# Mutating a minibinder against thioredoxin

The target was thioredoxin from Bacillales.

Target sequence: MQRLYQLSEIKKMIQERALVLLLIKTNQCGVCESIQAKAAGLLESYAGVKGIYVFMEDAPDTAAEYLALSAPTLLLFCQGKEVYRESRFVRFDELEKVLQRYEEALGNL

Starting binder sequence: QSLEEIVEEFLEEHPKITREEMYEFGEKLEKKFGFERKSKPNSYILLKNGKTVAELHLDEDNKLLVAAYKQ

A model of the two together, with the target as the first chain:
């Protein structure tokens, strides 16, 4: 997954790519590291999905922009629009179902 | 009752928790599903057959965060 440092970079990526998975994380968070490692492994099977992550400490305005009330928060954007999120309770079986659905939907356009 | 249903109900009932409450919840899950545990000051890691199936984390705002890696 690619690390970004500013909200402007995040917005640009979301607008430029068809599918973007954004991880909003904090420092000193063991579960954030576990989630990131699993998400990165999952994305190896979903080449159409661009994985990005940001530390809240680097870009604190990101939380307000996307209403991310806690870290970690996972957000999926399709064609610039948020279509899915997980926070507080992150379920990788559900995330994979959603990734598969949107990759198929874009393939049918 | 599934793990997901129990976690969802707990999170709804507990917008904030203490570390002690997180440990109590982790013990409840361990006993109900036969998980093994590893704990750290702000984390409770649940394992089955040596693999992590869920992780509980208490953030700096006393909010419980849960990751589930297995169904």
């Amino acid at each position: 997954m690619q690390r970004l440092y500013q909200l402007s970079e995040i917005k640009k990526m979301i607008q430029e790519r068809a599918l973007v998975l954004l991880l909003i994380k904090t420092n000193q968070c063991g579960v954030c590291e576990s989630i990131q490692a699993k998400a990165a492994g999952l994305l190896e099977s979903y080449a159409g999905v661009k994985g990005i992550y940001v530390f809240m400490e680097d870009a604190p305005d990101t939380a307000a922009e996307y209403l991310a009330l806690s870290a970690p928060t996972l957000l999926l954007f399709c064609q610039g629009k948020e279509v899915y999120r997980e926070s507080r309770f992150v379920r990788f079986d559900e995330l994979e179902k959603v990734l598969q659905r949107y990759e198929e939907a874009l393939g049918n356009l | 009752q599934s793990l997901e249903e129990i976690v969802e109900e707990f999170l709804e009932e507990h917008p904030k928790i203490t570390r002690e409450e997180m440990y109590e919840f982790g013990e409840k899950l361990e006993k109900k599903f036969g998980f093994e545990r590893k704990s750290k000051p702000n984390s409770y890691i649940l394992l089955k057959n040596g693999k992590t199936v869920a992780e509980l984390h208490l953030d700096e705002d006393n909010k419980l965060l849960v990751a589930a890696y297995k169904q």

All structures and binding outcomes here were computed, not measured.

1. When the binder received tyrosine in place of Glu4 and asparagine in place of Leu65, the predicted complex was tighter. In the first helix, Glu4 had touched target Phe89 while sitting near the like charge of target Asp93. Tyrosine kept the Phe89 contact, packed against target Arg91 and Asp93, and hydrogen-bonded to the latter. On the fourth strand, position 65 traded target Arg88 for Pro72. Relief of charge repulsion plausibly helped, though neither mutation was tested alone. This variant became the parent sequence for further changes.

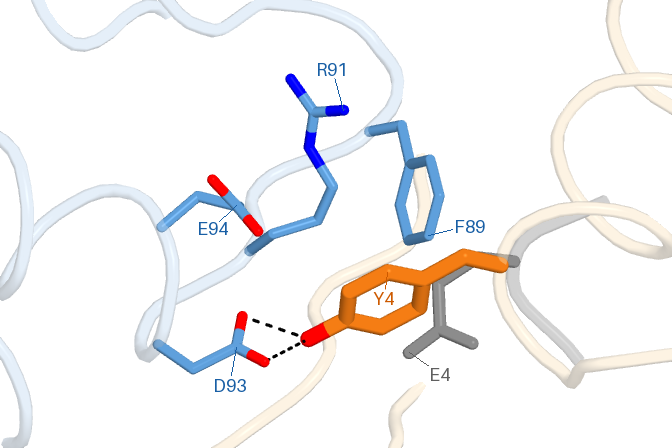
Tyrosine (orange, new) in place of Glu4 (gray, old), with target Phe89, Arg91, Asp93 and Glu94 in blue. In every panel, a dashed line is a polar contact in that particular model; the text goes by what most predictions agree on, which may be fewer bonds.

2. Isoleucine in place of Val7, with alanine in place of Lys70, boosted predicted affinity. Position 7, in the first helix, lay against target Phe89 before and after, and the larger isoleucine may have covered that ring better. Loop residue 70 gave up a salt bridge to target Glu96 and now only grazed target Asp93. Their contributions could not be separated, and both mutations were kept.

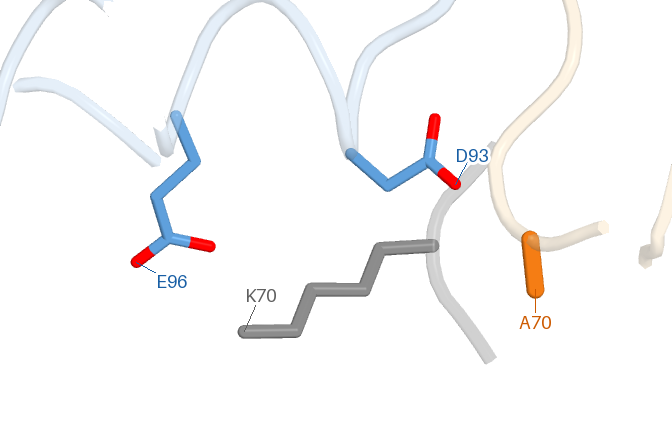
Alanine in place of Lys70, with target Asp93 and Glu96.

3. Relative to the parent sequence, methionine in place of Leu11 made a better predicted binder. This first-helix position still rested on target Arg88 and Phe89, but it and binder His14 both lost backbone hydrogen bonds to that arginine. Flexible methionine may have fitted the surface more comfortably, although the contacts did not explain the gain. It was carried forward.

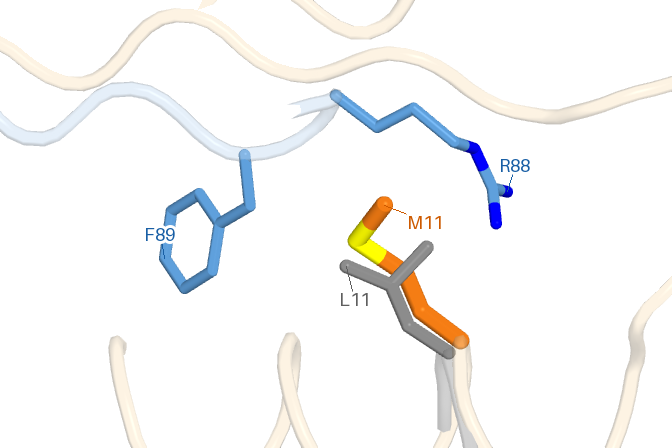
Methionine in place of Leu11, with target Arg88 and Phe89.

4. The takeaway for valine in place of Glu55 was that predicted binding deteriorated sharply. From the third strand, Glu55 had hydrogen-bonded to target Ser34. Valine's side chain cannot make that bond, a likely reason why the variant could not be placed reliably on the target. Glu55 stayed.

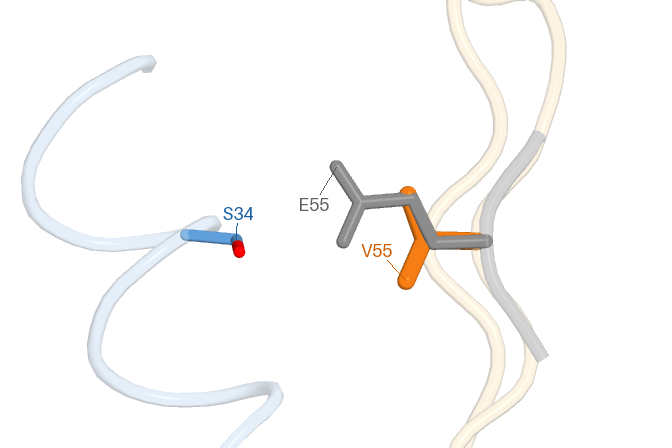
Valine in place of Glu55, overlaid on the parent's pose, with target Ser34.

5. There was reason to expect that glutamate in place of both Ala68 and Tyr69 made binding much weaker. Ala68, on the fourth strand, had paired its backbone with target Val90 and Phe92, while Tyr69, in the following loop, leaned on target Lys38 and Phe92. No dependable complex emerged, perhaps because charged groups are costly to bury against a largely hydrophobic patch. Neither mutation was kept.

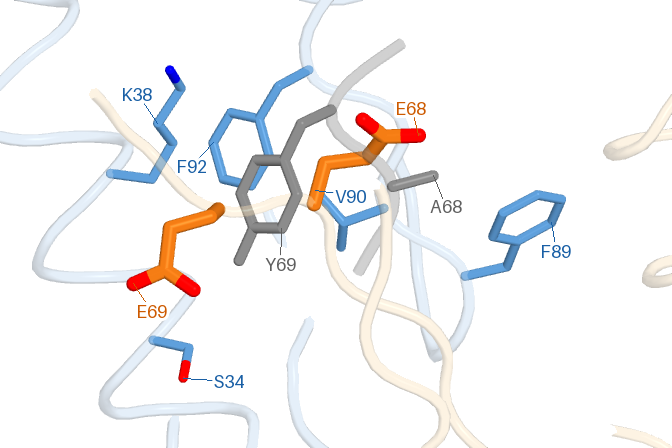
Glutamates in place of Ala68 and Tyr69, overlaid on the parent's pose, with target Ser34, Lys38, Phe89, Val90 and Phe92.

6. For glutamate in place of Tyr4 and valine in place of Ile7, the call was that predicted binding went far down. Both mutations restored starting residues, and both positions still touched target Phe89. Glu4 also reached target Arg91, but the hydrogen bond to target Asp93 gave way to neighbouring negative charges. That repulsion, the smaller valine, or both probably outweighed a new contact between binder Glu55 and target Val31. The parent sequence stood.

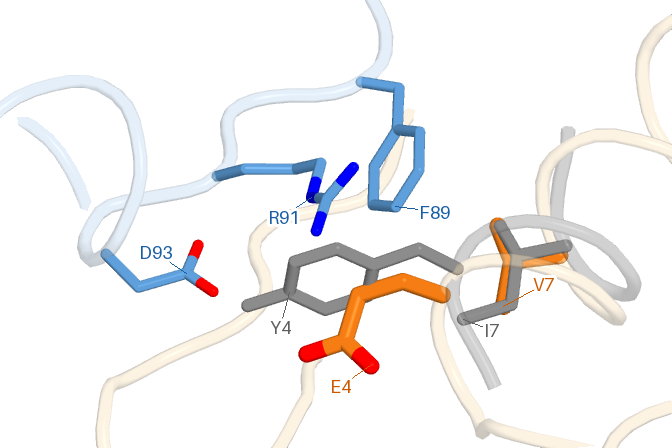
Glutamate in place of Tyr4 and valine in place of Ile7, with target Phe89, Arg91 and Asp93.

7. When lysine was introduced in place of Glu60, the modelled complex was tighter. The loop glutamate had lain against target Gln28, whereas lysine found no lasting partner. The contacts therefore offered no explanation, though reversing a charge can alter electrostatics at a distance. Lys60 joined the parent sequence.

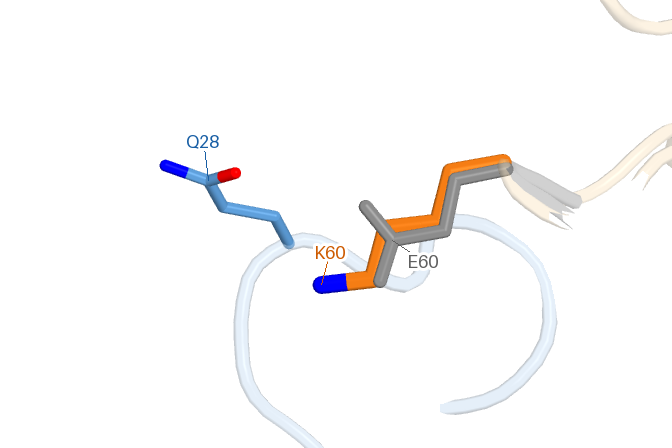
Lysine in place of Glu60, with target Gln28.

8. Leucine in place of Tyr69 severely compromised predicted affinity. Tyrosine had packed against target Lys38 and Phe92, and without it the binder's placement became uncertain. Hydrophobicity alone seemed insufficient: a broad ring may suit a lysine's carbon chain and a neighbouring phenyl group better than a short, branched side chain does. Tyr69 was retained.

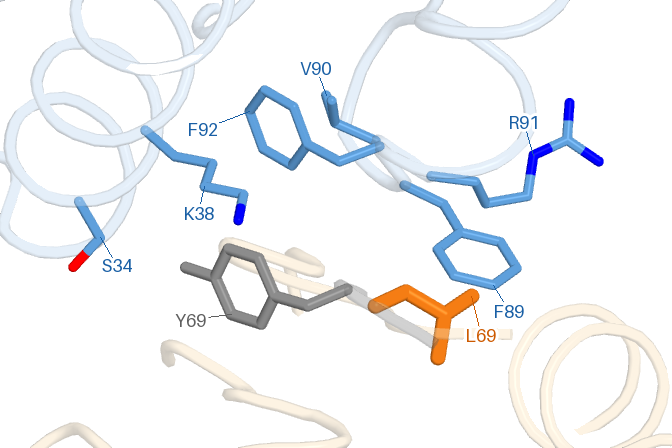
Leucine in place of Tyr69, overlaid on the parent's pose, with target residues including Lys38 and Phe92.

9. Compared with the parent sequence, leucine in place of Ala68 made a far poorer predicted binder. It preserved the backbone bonds to target Val90 and Phe92 and added packing on target Phe89 and Arg91. Binder Asn65 also gained contact with target Pro72 and a hydrogen bond to the backbone of target Ala71. However, binder Tyr4 lost its hold on target Asp93, and binder Glu8 left target Phe89. The extra bulk may have crowded the first helix, costing more than the new contacts returned. The mutation was dropped.

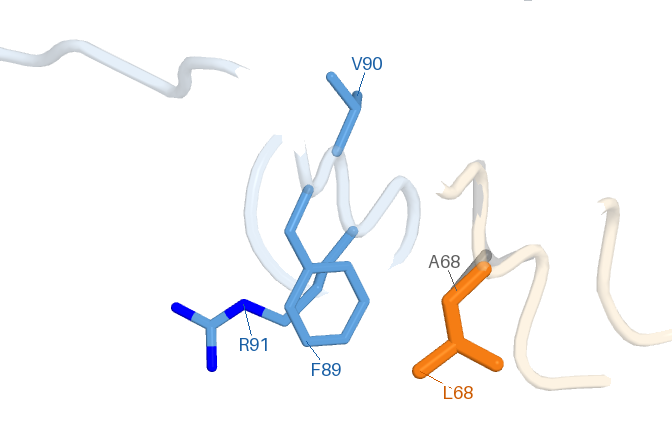
Leucine in place of Ala68, with target Phe89, Val90 and Arg91.

10. With leucine in place of both Ala68 and Tyr69, the takeaway was that modelled binding deteriorated greatly. Leu68 again reached target Phe89 and Arg91, while Leu69 touched target Lys38 and Phe92 and made a backbone hydrogen bond to that lysine. Yet binder Tyr4 parted from target Asp93, and binder Glu8 lost its salt bridge to target Arg91, again suggesting a disturbed helix. The parent sequence was unchanged.

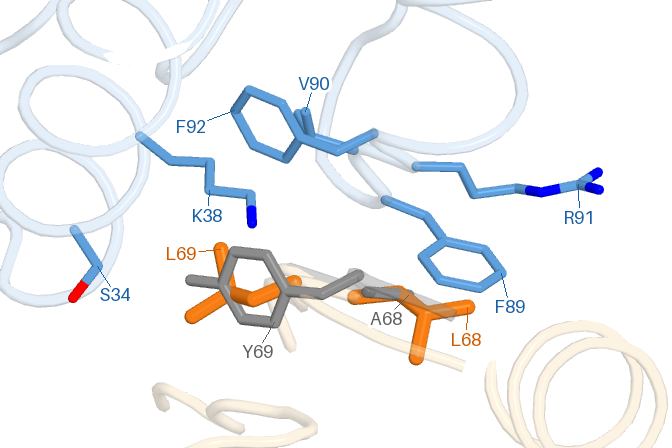
Leucines in place of Ala68 and Tyr69, with target Ser34, Lys38 and Phe89 through Phe92.

11. Valine in place of Glu55, now in the parent sequence carrying Lys60, was expected to make binding much weaker. As before, it removed the side chain that bonded to target Ser34, and no trustworthy arrangement was found. The benefit of Lys60 apparently could not cover that loss, and valine was rejected.

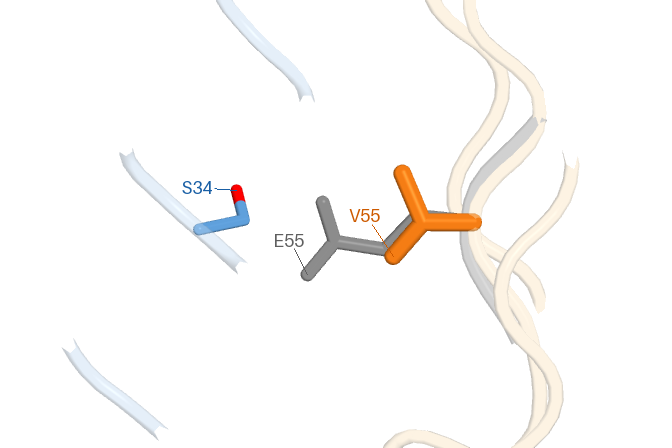
Valine in place of Glu55, superimposed on the parent's pose, with target Ser34.

12. The call for aspartate in place of Ala68 was that predicted binding fell steeply. Alanine had sat backbone to backbone with target Val90 and Phe92, but this variant had no convincing docked structure. Such close strand pairing probably left little room or water for a carboxylate. Ala68 remained.

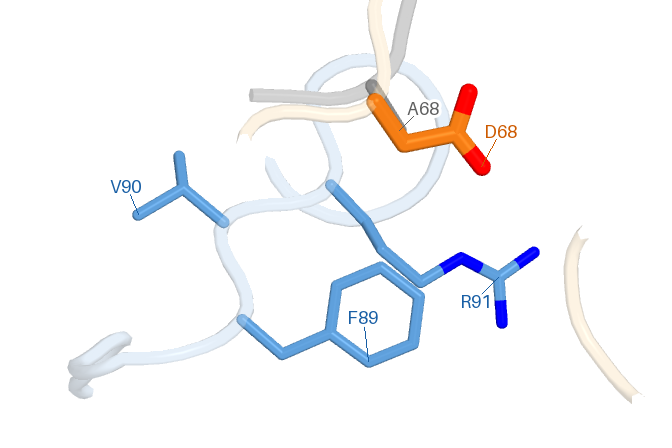
Aspartate in place of Ala68, with target Phe89, Val90 and Arg91.

13. When methionine in place of Ser43 accompanied leucine in place of Ala68, the predicted complex was far weaker. On the second strand, Ser43 had lacked a steady partner, and methionine reached target Gly30. Leu68 kept its backbone bonds and touched target Phe89, but binder Tyr4 lost target Asp93 and binder Glu8 lost its salt bridge to target Arg91. This resembled the earlier Leu68 variants, though methionine's own effect remained unknown. Both were discarded.

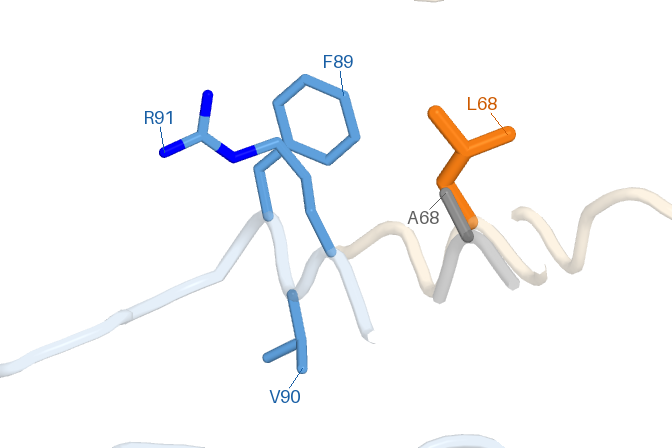
Leucine in place of Ala68, with target Phe89, Val90 and Arg91.

14. Tyrosine in place of Lys63 heavily compromised computed affinity. Either residue at this fourth-strand position merely brushed target Arg88, so the local contacts did not explain the drop. Elsewhere, binder Glu8 lost its salt bridge to target Arg91 and binder His57 left target Gly30, suggesting an indirect effect. Lys63 stayed.

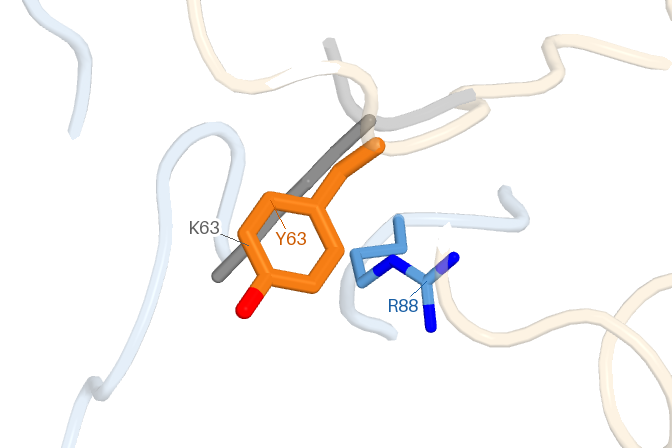
Tyrosine in place of Lys63, with target Arg88.

15. Relative to the parent sequence, glutamate in place of His57 with leucine in place of Ala68 made a poorer predicted binder. On the third strand, Glu57 kept histidine's packing against target Gly30 and Val31 and added hydrogen bonds to their backbone. Leu68 again met target Phe89 and Arg91, and binder Glu8 lost its salt bridge. Binder Asn65 shifted from target Val31 and Arg88 to Ala71 and Pro72. The setback was milder than with Leu68 alone, so Glu57 may have partly compensated, but neither mutation was adopted.

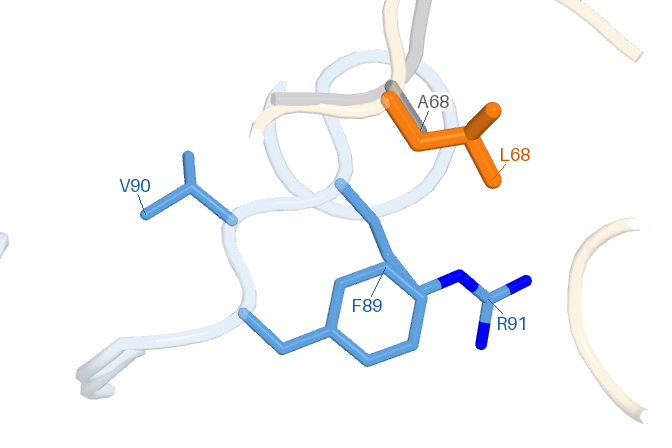
Leucine in place of Ala68, with target Phe89, Val90 and Arg91.

16. For alanine in place of Glu30 and valine in place of Glu55, the takeaway was that predicted binding deteriorated badly. Glu30, in the second helix, had made no consistent target contact, whereas Glu55 had bonded to target Ser34. The variant had no reliable binding geometry. Valine alone had already had that effect, so little could be inferred about Ala30. Neither was kept.

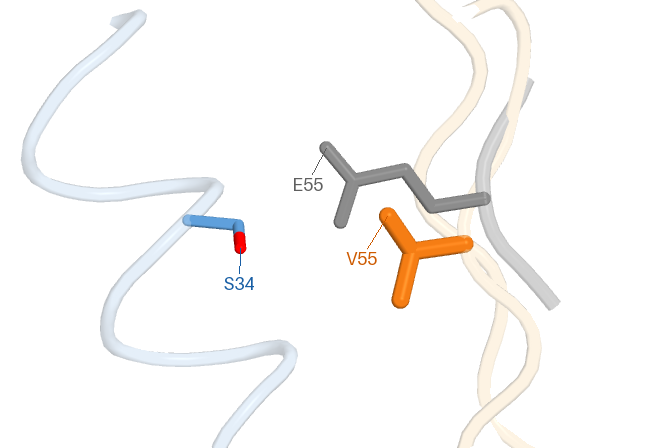
Valine in place of Glu55, with target Ser34.

17. There was reason to expect that glutamine in place of Lys63 and leucine in place of Tyr69 made binding far weaker. Position 63 still only skimmed target Arg88. Leu69 maintained contact with target Lys38 and Phe92 and added a backbone hydrogen bond to the lysine, but binder His57 lost target Gly30 and binder Asn65 lost target Val31. Leu69 had been damaging alone, leaving glutamine's share unclear. The parent sequence stood.

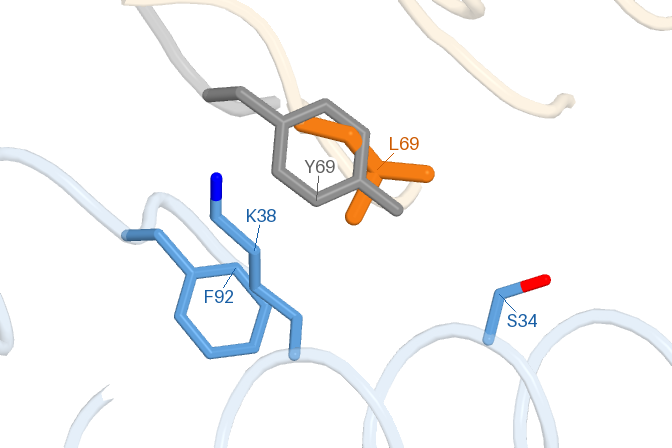
Leucine in place of Tyr69, with target Ser34, Lys38 and Phe92.

The best design was variant 7, carrying Tyr4, Ile7, Met11, Lys60, Asn65 and Ala70. It had a confidently modelled interface and was predicted to bind far better than the starting design.

Final binder sequence: QSLYEIIEEFMEEHPKITREEMYEFGEKLEKKFGFERKSKPNSYILLKNGKTVAELHLDKDNKLNVAAYAQ

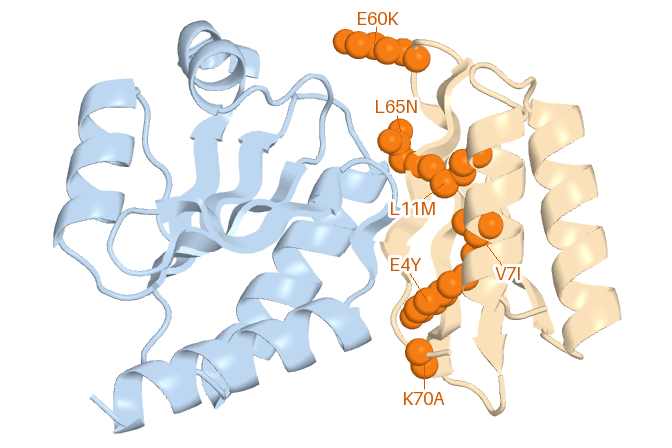
The whole final complex, with the target pale blue, the binder pale orange and side chains changed from the start as orange spheres.

The predictions favored a binder strand paired with the target's backbone, Val66 bonding to target Arg88 and Val90, and Ala68 to target Val90 and Phe92. Beside it, they favored a helix covering target Phe89, with hydrophobic Ile7 and Met11, a Glu8 salt bridge to target Arg91, and a hydrogen-bonding tyrosine at position 4 facing target Asp93.

They also favored a small residue at binder position 68, an aromatic ring at 69, a hydrogen-bonding glutamate at 55 and, for less obvious reasons, lysines at 60 and 63. They argued against bulk or negative charge at 68, leucine at 69, valine at 55 and probably an acid at 4. Added contacts did not pay in these models when the first helix lost its own.